Fitting a nanobody to an archaeal ParB/Sulfiredoxin domain protein

The surface this nanobody covers is mostly helical, with lysines and glutamates set around a few nonpolar side chains. It belongs to the target, a ParB/Sulfiredoxin domain-containing protein from Archaea. All structures and binding outcomes here are computed predictions, not measurements.

Target sequence: MKDLKLETKILFLNELKSHEQVEKNRLEALTKEIKEDGILKKAIAVDAKNLIIIDGHHRVEALKILGYKKVPVCLFNYNSPLIEIYSFDGGKGISKEEVIKAALAGRKFPPRTTKHMVRLDNGSLVHISELEDNVNIPLENLL

Starting nanobody: QVQLQESGGGLVQAGGSLRLSCAASGNIDDILYIGWYRQAPGKEREFVAAILFLGLTNYADSVKGRFTISRDNAKNTVYLQMNSLKPEDTAVYYCASNGGEYWGQGTQVTVSS

The two are predicted to dock like this:
Amino acid sequence: MKDLKLETKILFLNELKSHEQVEKNRLEALTKEIKEDGILKKAIAVDAKNLIIIDGHHRVEALKILGYKKVPVCLFNYNSPLIEIYSFDGGKGISKEEVIKAALAGRKFPPRTTKHMVRLDNGSLVHISELEDNVNIPLENLL
Amino acid sequence: QVQLQESGGGLVQAGGSLRLSCAASGNIDDILYIGWYRQAPGKEREFVAAILFLGLTNYADSVKGRFTISRDNAKNTVYLQMNSLKPEDTAVYYCASNGGEYWGQGTQVTVSS
């Protein structure tokens, strides 16, 4: 869809704002995986306006643990009505305004609070991670 | 909130060893990992080593084989064993939770030639 996915570029980790807590076991497994791979396979999804992480909180923390300073990001127009937030437990979802307020205030929701979905032109709904670019970037390029 | 307290710094001759400690208190359940960082005068703070909840460790290339990070869960304390110290290791050493969410006050390590 026009103006939804803007560009992919490399940003410093310290420019990004988190809105959701990571899970300890998943973080450790992913950190080991990335270290063994020697590459980062996919860019993370980030809001272009406020640099809020939409998807990729675990990848950001893993890169910090591994001593890297940068990450490839796909920038999205977060205000687009094509981006919808669902809850994983089937309840009423958090609004995009609530996500922005939390991130800017330095507050994080519990894990699995926000499920960012994208409404495609054919009406189907996919997780925003399916729109992240495959970059396969060597970790040494993220120092 | 989390509080971190470093100890064990000091003056040591090149080739010597020191062991740093990082004691954690407060909301310890919020800690995903503990890392050691260091900052030499006039330089940016740099990553040294980290240890995660299940024991995975990672080291900066400059300290691999010389430094060992470990944890005592009963004491909520993380250690950095520094062996074969070089003058280039001279810095203030900081422990931090979750990549810098909370920082200790720092402990000076000075390695004389």

At the start, the binder's CDR2 loop lies along the target helix running from K24 to K35, while CDR1 and framework residues reach target I65 and its surroundings. Numbering is sequential along each chain rather than by an antibody scheme. Each variant is built on, and compared with, the best design so far: the incumbent.

The first variant is L52F+N58R, both in CDR2. Binder L52 rests against target E28 and I65, while N58 hydrogen-bonds to target K35 and the backbone of I65 and L66. The variant is predicted to be a far weaker hit than the incumbent. No reliable pose emerges, so this result alone cannot assign blame to either substitution.

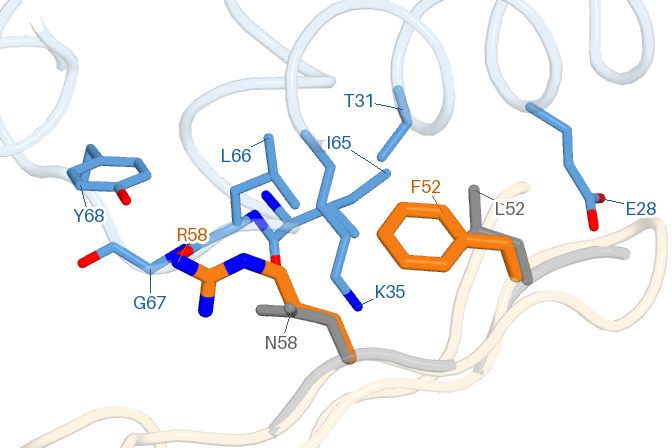
L52F+N58R overlaid near target E28, K35, I65 and L66, with old side chains gray, new ones orange and target residues blue. Only one of the repeated predictions is pictured each time, with dashes for its possible hydrogen bonds; the text counts only contacts that most of the models share.

L32P+G55T changes a CDR1 leucine that touches target V22, K24 and L27, and a CDR2 glycine whose backbone bonds to target E28. This variant is modelled as a much weaker binder than the incumbent. Its placement is uncertain. Both substitutions restrict the backbone, so either might distort its loop.

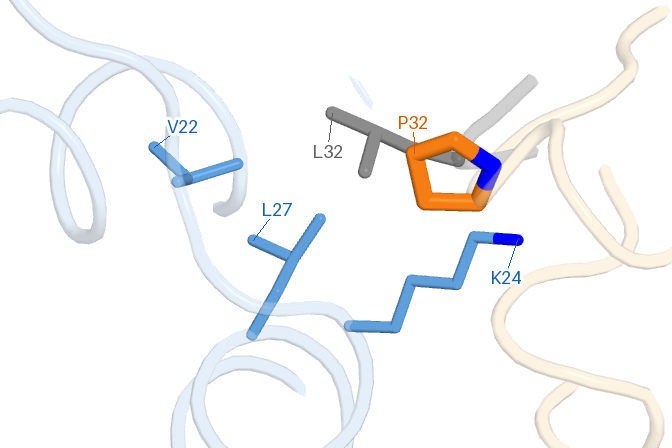
L32P overlaid near target V22, K24 and L27.

L52F+N58L again replaces the leucine beside target E28 and I65 and the asparagine bonded to target K35, I65 and L66. With both substitutions made, the binder is expected to grip more tightly, and it becomes the incumbent. F52 keeps the old contacts and adds target T31, while L58 lies against target T31, K32 and K35. In the framework, Y37 now touches target I65 and bonds to its backbone, and F47 reaches target L66. CDR1 gives up hydrogen bonds to target K24 and E61 and its contact with V22. Added nonpolar packing plausibly outweighs those losses, though this comparison credits only the pair. Since the first variant also had F52, arginine at 58 looks like its problem.

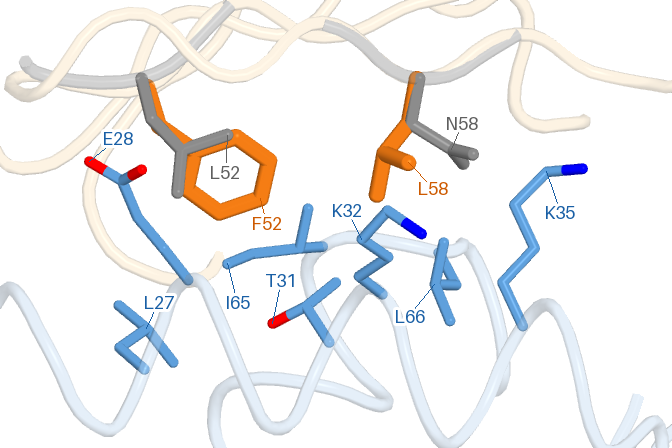
L52F+N58L overlaid near target E28, T31, K32, K35 and I65.

L54R alters a CDR2 leucine that sits against target K24, N25 and E28 and bonds to E28 through its backbone. The predicted effect is strongly unfavorable. R54 touches and hydrogen-bonds to target N25 but loses the other contacts. One new bond seems poor compensation, and the charge may sit badly beside target K24.

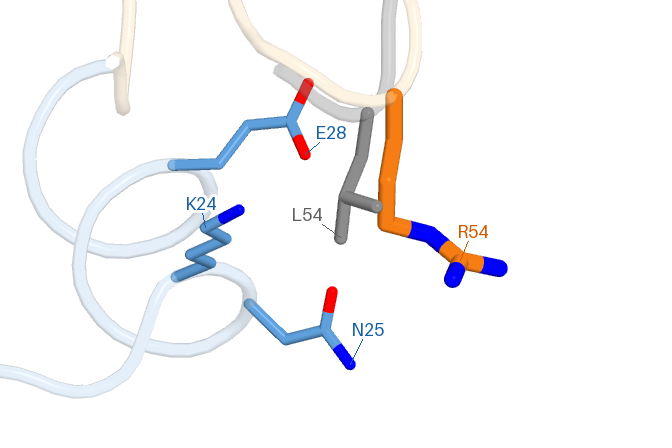
L54R beside target K24, N25 and E28.

L58F puts an aromatic ring where leucine meets target T31, K32 and K35. Following this substitution, the modelled complex shows severely impaired binding. There is no dependable pose to inspect, but the ring may be too bulky for this stretch of helix.

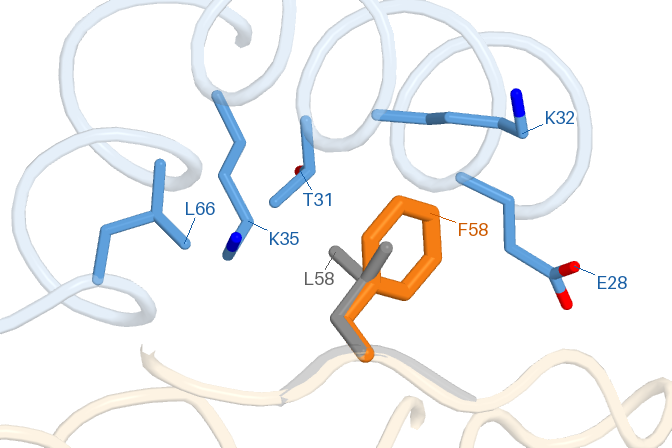
L58F overlaid near target T31, K32 and K35.

G99S adds a side chain in CDR3, where glycine makes a backbone hydrogen bond to target E61. It is predicted to be binding-neutral, so the incumbent stays. S99 only grazes target E61 and K64, and the salt bridge from binder E44 to target K69 disappears. Neither lost interaction appears decisive.

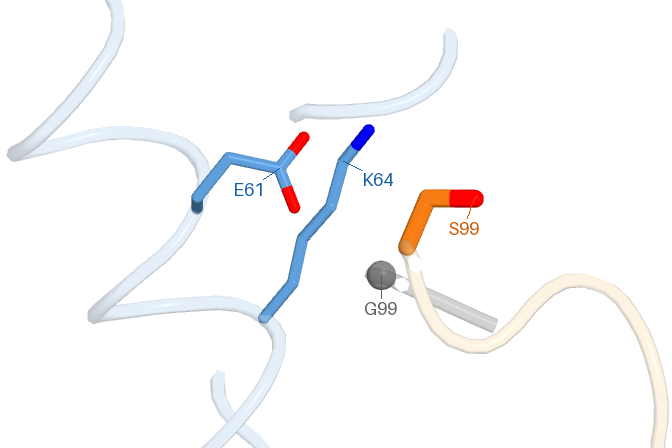
G99S beside target E61 and K64.

L54H returns to the leucine covering target K24, N25 and E28. The result is a weaker predicted hit than the incumbent. H54 hydrogen-bonds to target N25 and E28 and still leans on E28, but no longer touches K24. As with arginine, polar bonds apparently fail to replace leucine's broader packing.

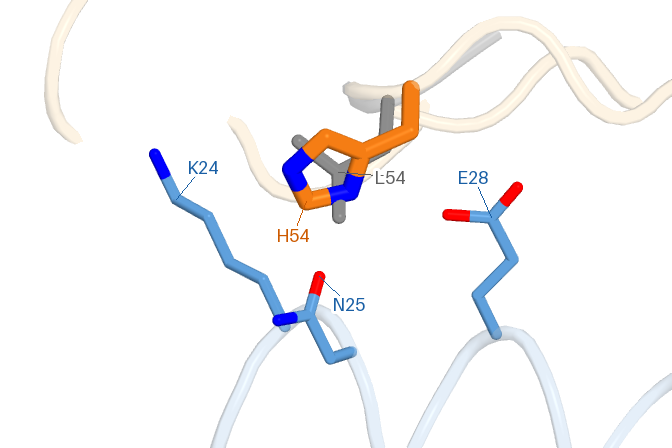
L54H beside target K24, N25 and E28.

L56Y changes the CDR2 leucine lying between target E28 and K32. This variant is computed to be a far weaker binder than the incumbent. It cannot be placed with confidence. Those target residues are one helical turn apart, and the space between them may not accommodate tyrosine.

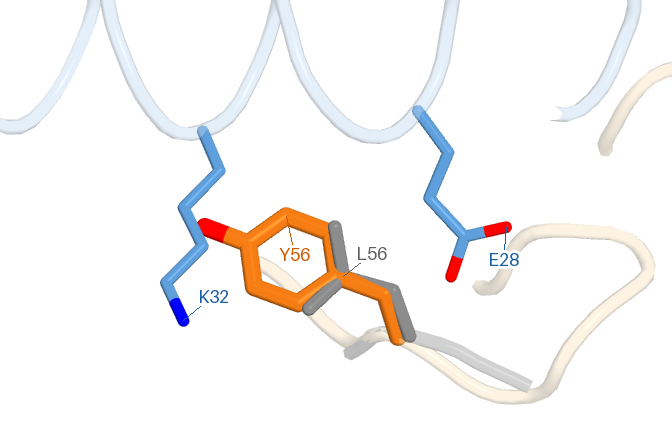
L56Y beside target E28 and K32.

L56I swaps the same leucine, against target E28 and K32, for its isomer. Once it is made, the binder is expected to grip more loosely. I56 keeps target E28 but loses K32. Isoleucine branches closer to the backbone, so shape seems to matter here as well as size.

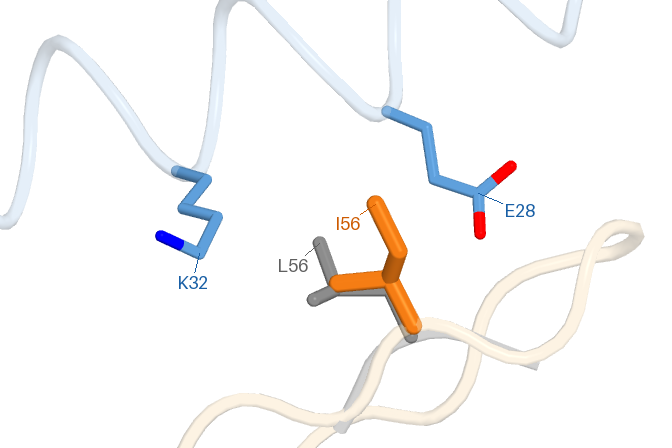
L56I beside target E28 and K32.

F52K+F53W replaces adjacent CDR2 rings, the first touching target E28, T31 and I65 and the second target K24. The computed effect is highly unfavorable. No trustworthy pose results. Burying a lysine could be costly, as could fitting in a tryptophan, and the two cannot be separated here.

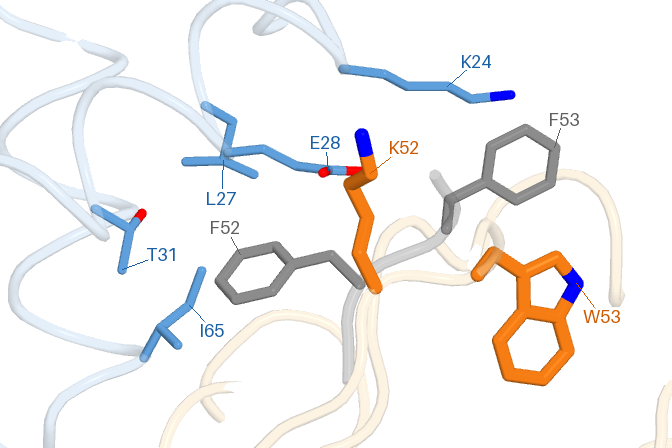
F52K+F53W overlaid near target K24, E28, T31 and I65.

Y33M changes a CDR1 tyrosine that rests on target I65. Following the substitution, the complex shows improved predicted binding, and M33 is carried forward. Methionine also touches target I65, while binder G99 loses its backbone bond to target E61. The contacts do not explain the gain, though a slimmer, flexible side chain may fit more easily.

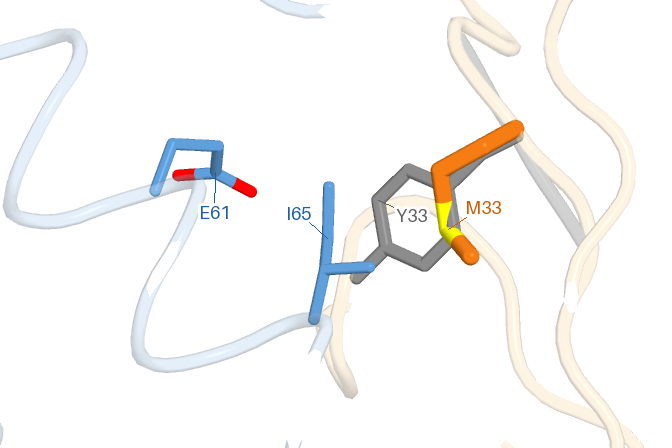
Y33M beside target E61 and I65.

Y59R alters a CDR2 residue whose backbone hydrogen-bonds to target K35. It is modelled as binding-neutral and is not kept. R59 makes the same bond, which probably depends little on the side chain.

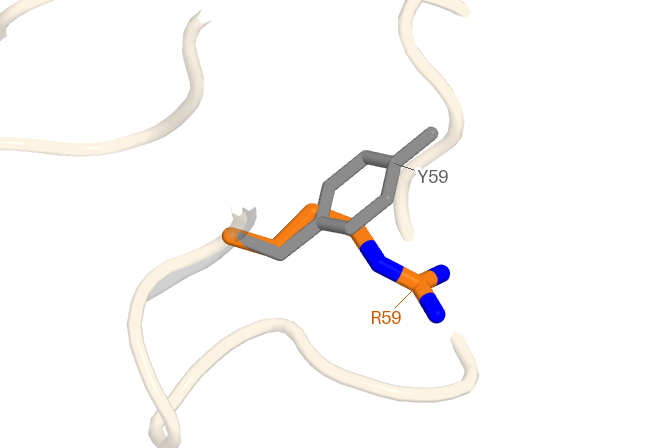
Y59R, with no target residue close enough to be drawn.

F52L restores the original leucine where phenylalanine contacts target E28, T31 and I65. This binder is a much weaker predicted hit than the incumbent. L52 retains target E28 and T31 but not I65. The reversion isolates the value of F52 in this background, and suggests that its ring bridges the two helical segments.

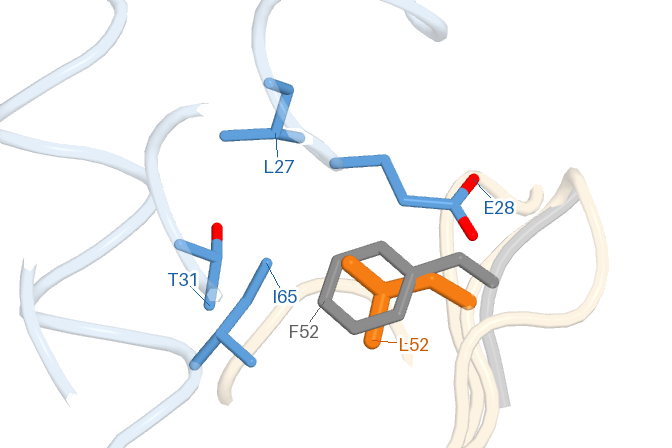
F52L beside target E28, T31 and I65.

L58D puts a negative charge where leucine lies along target T31, K32 and K35. The variant is predicted to be a far weaker binder than the incumbent. Its pose is unresolved. Nearby lysines might seem to invite aspartate, but their long carbon stems may be better served by a nonpolar partner.

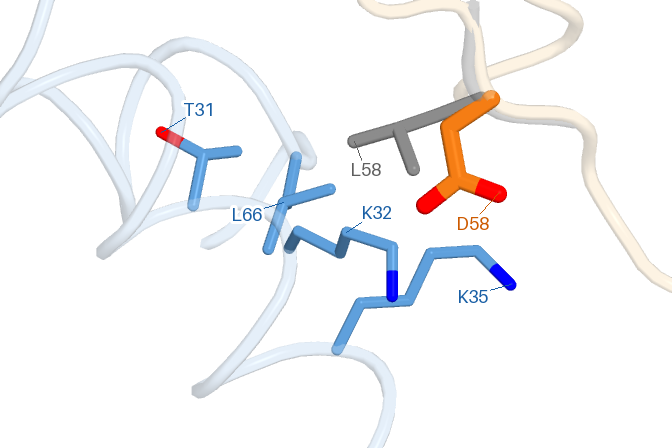
L58D overlaid near target T31, K32 and K35.

M33G removes the CDR1 side chain touching target I65. With it gone, the binder is expected to grip more tightly, and this variant becomes the incumbent. G33 has no consistent target contact, but binder L32 regains target V22 and the F53 backbone bonds to target E28. Tyrosine, methionine and glycine form a trend, suggesting that less bulk here lets the neighbors settle against the target.

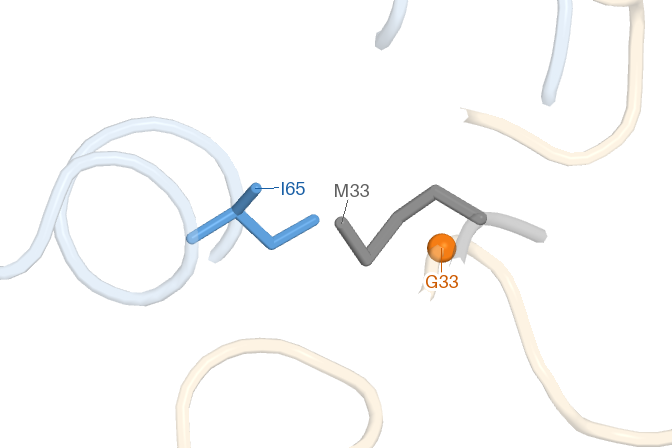
M33G beside target I65.

The best design overall carries Y33G+L52F+N58L. It is predicted to bind far better than the starting nanobody, and its interface is modelled with confidence.

Final nanobody: QVQLQESGGGLVQAGGSLRLSCAASGNIDDILGIGWYRQAPGKEREFVAAIFFLGLTLYADSVKGRFTISRDNAKNTVYLQMNSLKPEDTAVYYCASNGGEYWGQGTQVTVSS

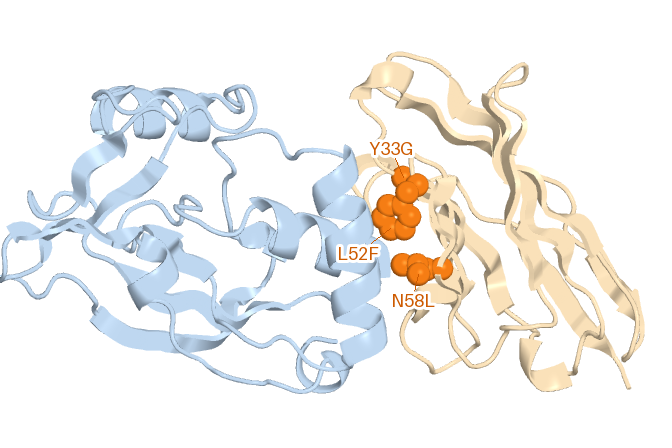
The whole final complex, with the target pale blue, the binder pale orange and side chains that differ from the start as orange spheres.

The predictions favor a binder that lays nonpolar CDR2 side chains along the target helix from K24 to K35, despite that helix's many charges. Phenylalanine at binder position 52 spans target E28, T31 and I65, and leucine is the preferred residue among those tried at 54, 56 and 58. The binder's backbone supplies most of the hydrogen bonds, from 53, 54 and 56 to target E28 and from 59 to target K35.

Around that core, binder L32 covers target V22, K24 and L27, and framework Y37 and F47 cover the patch at target I65 and L66. Binder D61 and E44 form salt bridges to target K35 and K69 respectively, though the latter seems dispensable. Position 33 does best with glycine, while 59 and 99 tolerate the substitutions tried.

The predictions argue against bulk at 33, shortening 52 to leucine, trading leucine's packing at 54 for polar bonds, isoleucine or tyrosine at 56, and a ring or either charge at 58. On this surface they favor side chains of the right shape over those that merely offer a complementary charge.